The target is filamentous hemagglutinin from Xanthomonas vasicola, possibly a single domain of it, and the binder is a nanobody. The site is a set of strands and their connecting loops, with both hydrophobic and polar side chains on offer.

The target sequence: MDNGGALLAGANFDAHVLGTLTNTGSIAGRQLVSLDAGRIEHLGGRISGNQVALTSASDIDIQGRACER

The starting nanobody: QVQLQESGGGLVQAGSSLRLACAATGSSFSTANMGWYRQAPGKQRGMVAIINSIGRTNYADSVKGRFTISRDNAKNTVYLQMNSLKPEDTATYYCHAIVSTDDYGQLDLLSYWGQGTQVTVSS

Positions are numbered sequentially along each chain, not by an antibody scheme, and all changes are to the binder. Every structure and binding effect here is a computational prediction rather than a laboratory measurement.

The first trial makes N52->Y and S53->G in CDR2. N52 hydrogen-bonds to target T55 and rests on target A53 and L54, while S53 hydrogen-bonds to target Q51 and the backbone of target V52. With these changes, predicted affinity falls sharply. No reliable pose emerges, perhaps because a bulky ring and a missing hydroxyl disrupt a close polar fit.

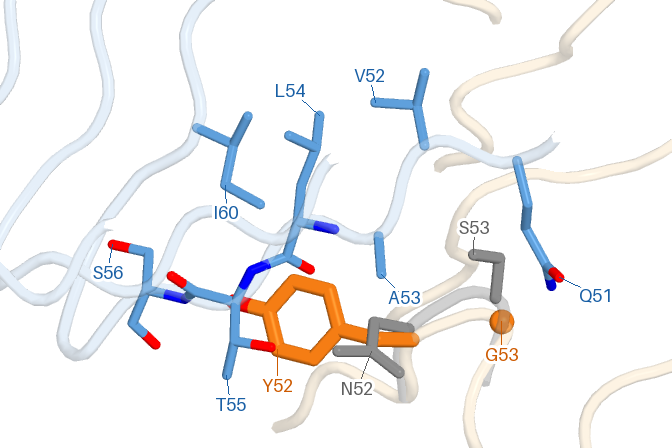
N52->Y and S53->G laid onto the earlier pose near target Q51 to T55, with old side chains gray, new ones orange and target residues blue. Each close-up shows one of several predicted models, with close polar atoms joined by dashes; the description keeps to bonds found in a majority of the models.

Next come L109->D, S111->P and Y112->N in CDR3. L109 nestles among target H42, I47, V52 and I62, S111 touches target I62, and Y112 has no lasting contact. The predicted effect on binding, judged against the best design so far, is a reduction. The pose is uncertain. A charge in a greasy patch is a plausible cause, as is proline's constraint on the backbone.

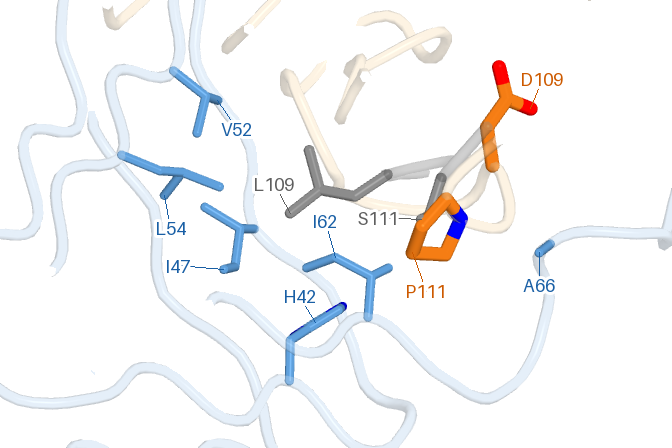
L109->D and S111->P laid onto the earlier pose near target H42, I47, V52 and I62.

The third trial pairs N33->F in CDR1 with S100->V in CDR3. N33 hydrogen-bonds to the backbone of target V52 and L54, whereas S100 only grazes target V52. The computed call: worse. No pose can be trusted, but phenylalanine's side chain cannot supply the hydrogen bonds that asparagine's does.

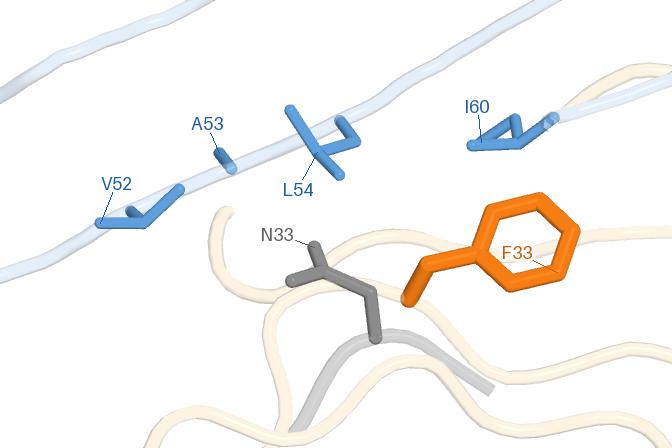
N33->F beside target V52, A53 and L54.

S53->N, N58->S and D108->I follow. Besides the hydrogen bonds of S53, these affect one from N58 to the backbone of target S56, and salt bridges from D108 to target R46 and R65. Modelled affinity holds steady. N53 and S58 keep bonds to the target backbone, while I108 merely brushes target R46. New bonds from framework Y37 and M47 to target I60 and D59 may offset the losses.

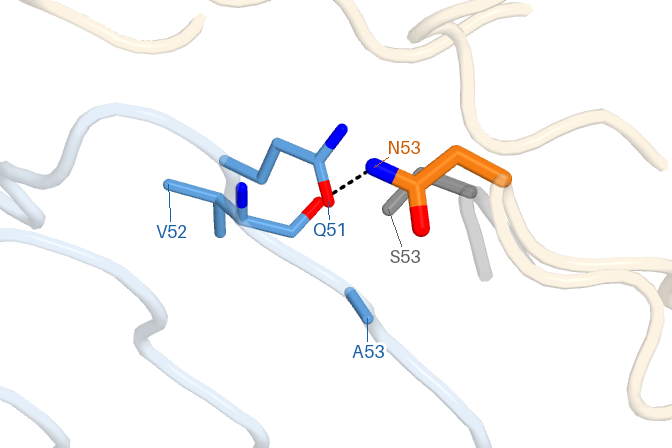
S53->N beside target Q51, V52 and A53.

Another trial combines N33->Y, L110->I and Y112->N. N33 binds the target backbone, L110 skims target R65, and Y112 has no regular partner. The expected effect on binding is a large reduction. The model finds no convincing pose. Since the other two residues contribute little contact, the ring at position 33 is the leading suspect.

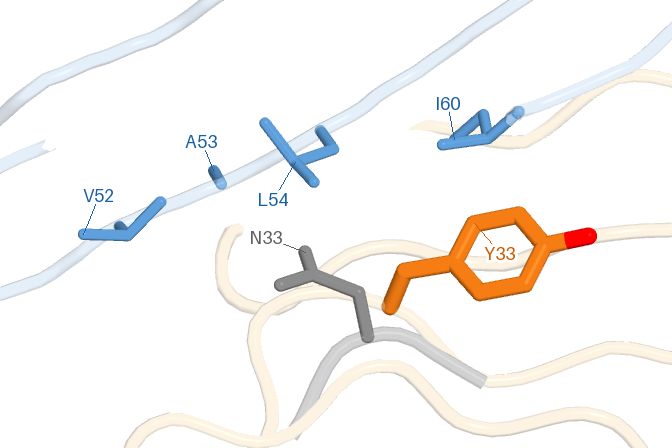
N33->Y beside target V52, A53 and L54.

N33->S then comes with I98->F and Y112->L. Along with the backbone bonds of N33, this alters CDR3's I98, which lies against target L54, I60 and I62. The prediction: worse. With the pose unresolved, one can only infer that serine is too short for those bonds, or phenylalanine too large for the hydrophobic patch.

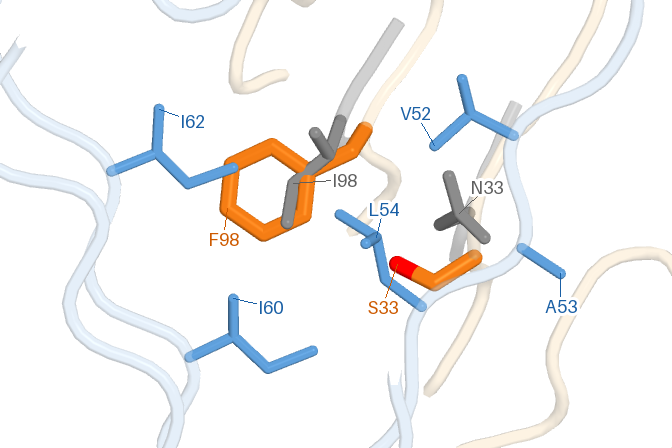
I98->F and N33->S near target V52, L54, I60 and I62.

S53->D, N58->F and D108->A revisit the residues that bond to target Q51, the S56 backbone and the two arginines. Predicted affinity stays about level. The nanobody adopts a different pose, with F58 against target S58 and D59, A108 hardly engaged, and D53 without a steady partner. A similar result in another pose says little about the original contacts.

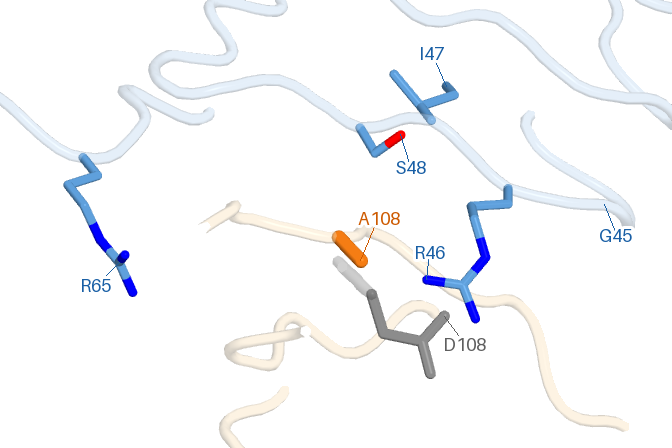
D108->A near target R46, I47, S48 and R65.

Next are N52->R, I54->Y and S111->V. N52 bonds to target T55, CDR2's I54 leans on target Q51 and A53, and S111 meets target I62. The modelled effect on binding is neutral. Again the pose shifts: R52 bonds to the backbone of target D61, V111 lies against target H42, L43 and G44, and Y54 makes no lasting contact. The new contacts seem to compensate for the old.

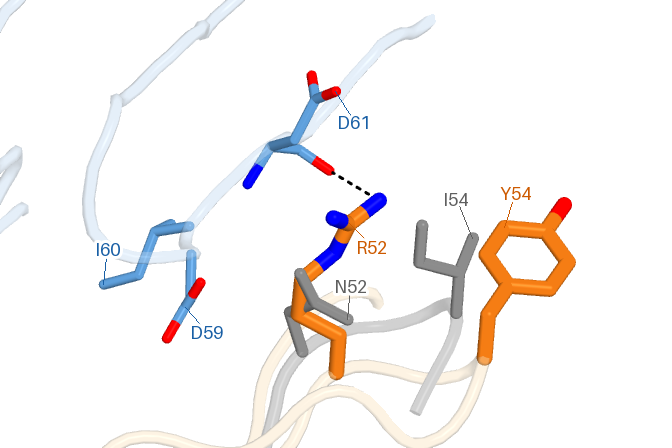
N52->R and I54->Y near target D59, I60 and D61, with the old binder laid onto the new pose.

D108->W and Y112->H replace the acid that pairs with target R46 and R65, and a tyrosine with no steady contact. The computed call: no real difference. W108 rests on target R65, H112 stays unengaged, and binder L107 gains a backbone bond to target I47. The salt bridges at 108 appear replaceable, perhaps because an aromatic ring also suits arginine.

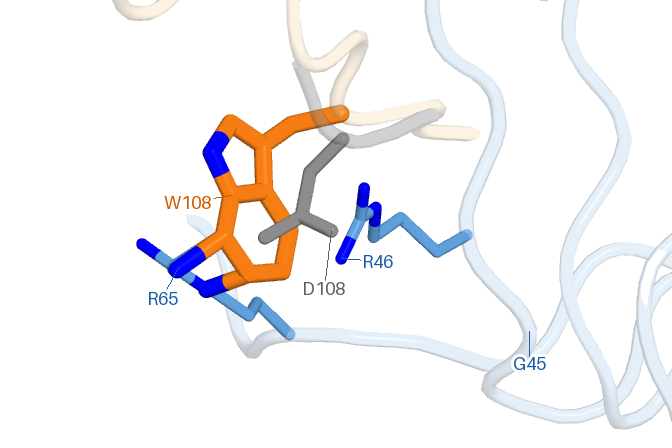
D108->W near target G45, R46 and R65.

N52->S, S53->A and L109->F alter both the CDR2 pair that bonds to target T55 and Q51 and the leucine among target H42, I47, V52 and I62. Expected affinity falls. No dependable pose forms, so lost hydrogen bonds and crowding by phenylalanine both remain possible explanations.

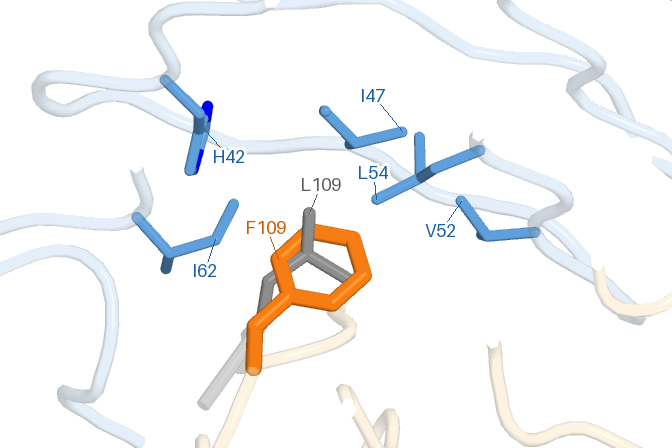
L109->F among target H42, I47, V52 and I62.

Then come T31->Y in CDR1, D108->G and S111->Y. T31 grazes target V52, D108 holds the arginines, and S111 touches target I62. The predicted effect is a steep reduction in binding, and the pose is unclear. Other variants give up the salt bridges at 108 without penalty, so added bulk or glycine's flexibility is a likelier cause.

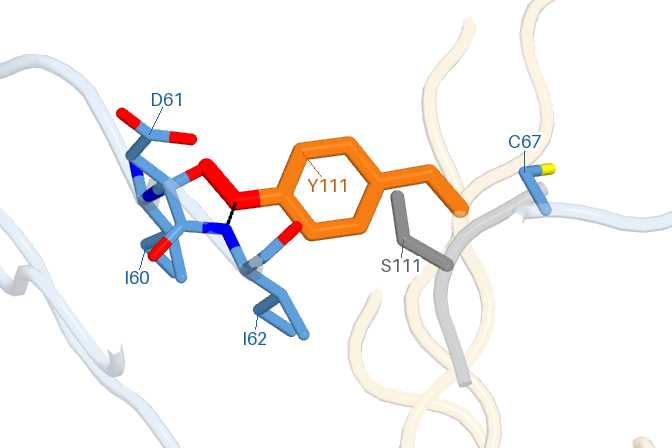
S111->Y near target I60, D61 and I62.

N52->D is paired with D108->Y. N52 sits on target A53 and L54 and bonds to target T55, while D108 pairs with target R46 and R65. The prediction: better, and both changes are carried forward. D52 lies against target A53, L54 and T55, Y108 rests on target R46, and the framework bonds to target D59 and I60 reappear. Aspartate preserves asparagine's shape and tyrosine can stack on arginine, but neither change is tested alone.

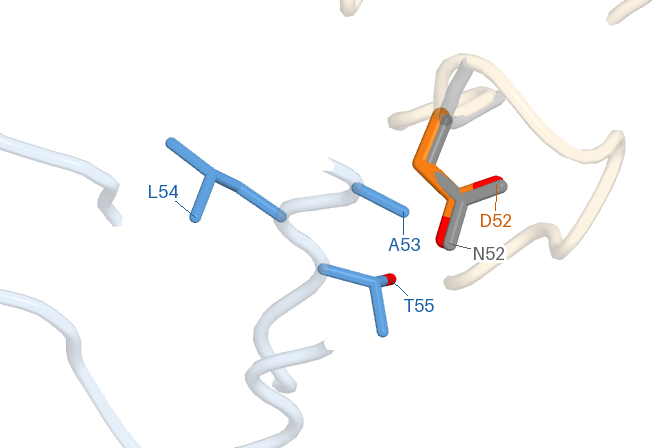
N52->D beside target A53, L54 and T55.

On this new base come R56->Q and T57->L in CDR2, with L107->S. R56 now hydrogen-bonds to target S34 and the backbone of target A53, while T57 brushes target T55 and L107 skims target R46 to G49. Modelled affinity drops steeply. There is no credible pose, possibly because glutamine lacks the reach of arginine, the most engaged of the three residues.

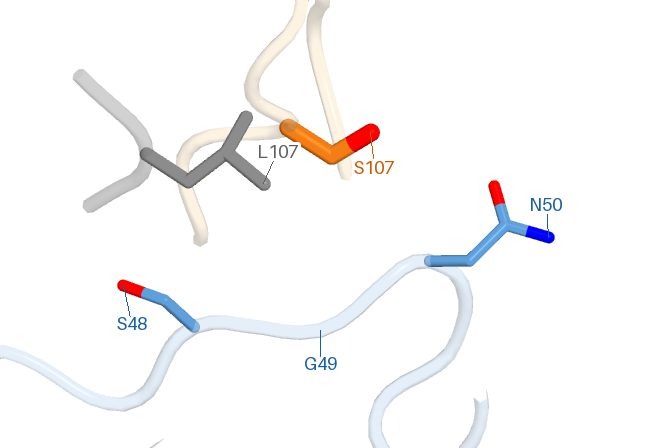
L107->S laid onto the earlier pose near target S48, G49 and N50.

S53->D and I98->D put acids in place of the serine bonded to target Q51 and V52 and the isoleucine on target L54, I60 and I62. The expected effect on binding is a large reduction. The pose is undetermined. S53->D appeared earlier without penalty, albeit in another pose, which points toward the cost of burying a charge at 98.

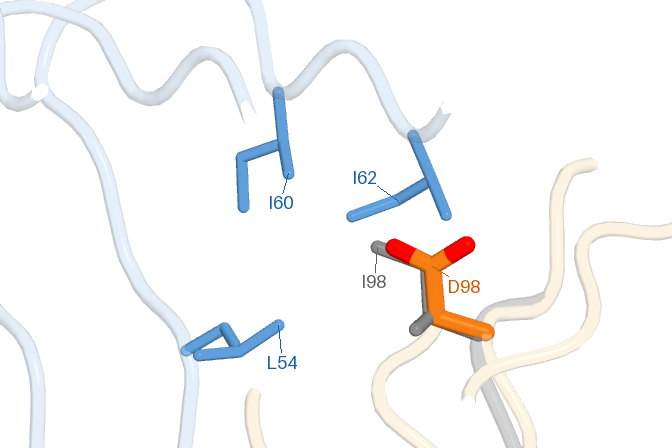
I98->D laid onto the earlier pose near target L54, I60 and I62.

The next trial makes I54->L, S100->T and L110->D. I54 touches target Q51 and A53, S100 grazes target V52, and L110 now has no steady partner. The computed call: far better, and all three are kept. Binder L54 reaches target L32 while keeping target A53, T100 remains marginal, and D110 forms a salt bridge with target R65. The new hydrophobic contact and the charge pair are both plausible contributors.

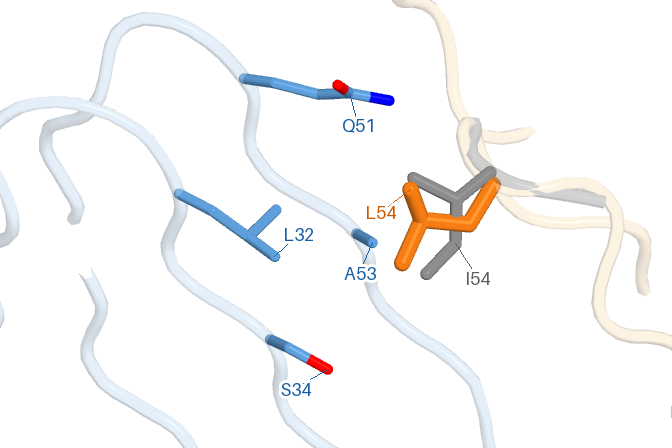
I54->L near target L32, S34, Q51 and A53.

From there, I50->V shortens a CDR2 residue resting on target I60, and L109->Y enlarges the one among target H42, I47, V52 and I62. Predicted affinity falls sharply. No firm pose results. As with phenylalanine, a ring may fit poorly where leucine sits, though valine could also leave a gap.

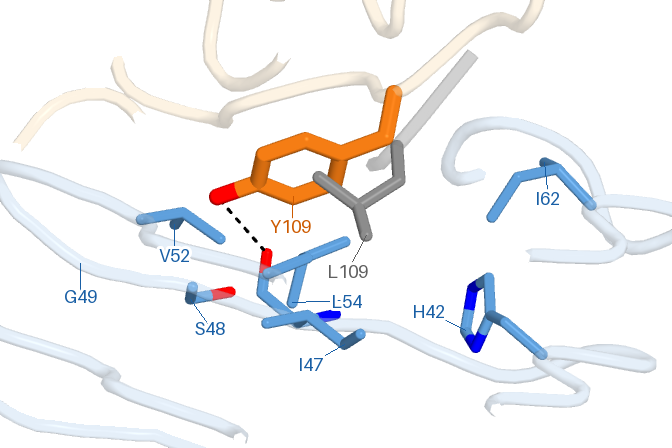
L109->Y among target H42, I47, V52 and I62.

N33->I, D52->N and L54->Y change the binder's link to the backbone of target V52 and L54, its contact with target A53 to T55, and its reach to target L32. The modelled effect is a large reduction in binding. In a different pose, I33 meets target I60 and I62, N52 just brushes target D61, and Y54 finds no partner. Losing the hydrogen bonds of N33 may let the nanobody slip, though all three changes could contribute.

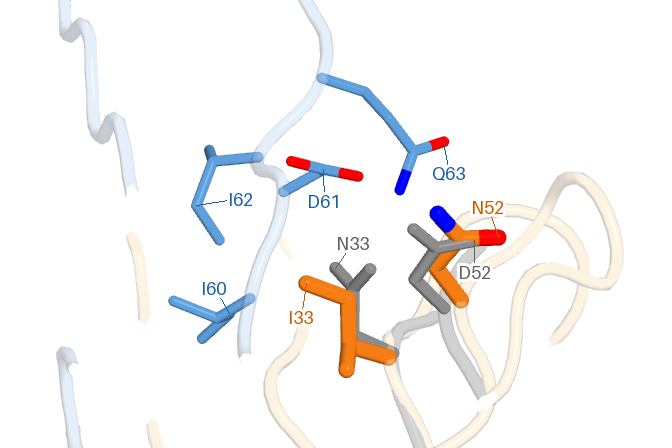
N33->I and D52->N near target I60 to Q63, with the old binder laid onto the new pose.

D110->Y and S111->T replace the acid paired with target R65 and the serine on target I62. The prediction: far worse. Y110 still lies against target R65 and T111 against target I62, while D52 loses touch with target L54. The missing salt bridge is the most evident explanation, though threonine's part is not separated out.

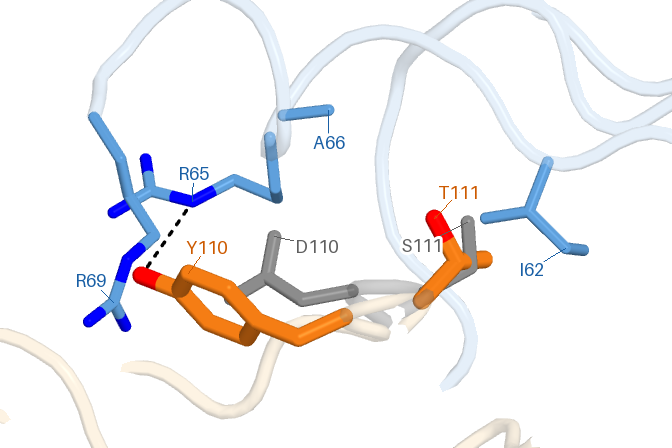
D110->Y and S111->T near target I62, R65, A66 and R69.

S53->N and L54->P alter the binder residues that bond to target Q51 and V52 and touch target L32 and A53. Expected affinity falls a long way. The pose changes, and neither new residue holds a contact. S53->N was tolerated in an earlier combination, so proline may be distorting CDR2.

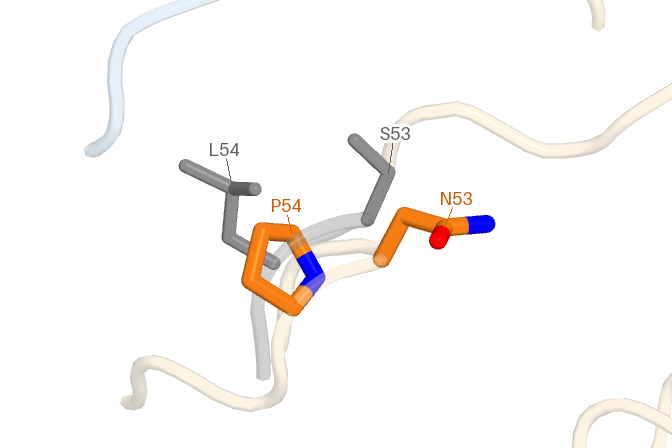
S53->N and L54->P, with the old binder laid onto the new pose and no target residue close enough to draw.

The best design overall carries N52->D, I54->L, S100->T, D108->Y and L110->D. It is predicted to bind far better than the start, with moderate confidence in the modelled interface.

Its sequence: QVQLQESGGGLVQAGSSLRLACAATGSSFSTANMGWYRQAPGKQRGMVAIIDSLGRTNYADSVKGRFTISRDNAKNTVYLQMNSLKPEDTATYYCHAIVTTDDYGQLYLDSYWGQGTQVTVSS

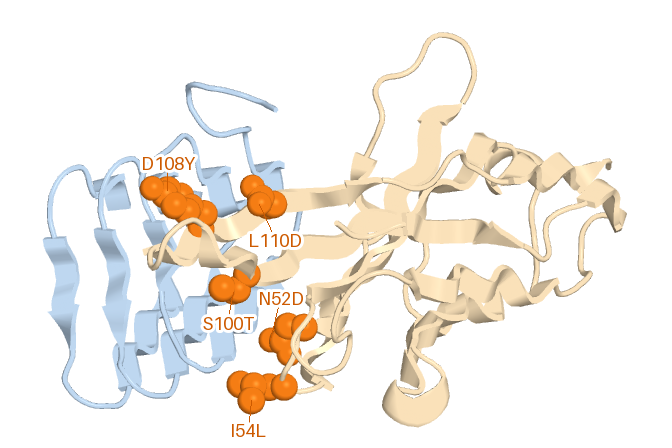
The final complex, with the target pale blue, the binder pale orange and side chains that differ from the start as orange spheres.

For this target, the predictions favor a binder that combines hydrogen bonds along a strand with closely fitted aliphatic side chains. Binder N33 and S53 supply the bonds to target Q51, V52 and L54, with compact D52 alongside and R56 reaching target S34. Binder I50, I98 and L109 cover the hydrophobic surface of target I47, V52, L54, I60 and I62, and leucine at 54 extends to target L32. Near the target's arginines, the favored arrangement is an acid at 110 for R65, with tyrosine at the more forgiving position 108.

The predictions argue against replacing N33, putting charges or rings at 98 or 109, introducing proline at 54 or 111, and giving up the acid at 110. Because every trial combines changes, these are patterns across variants rather than effects established for single residues.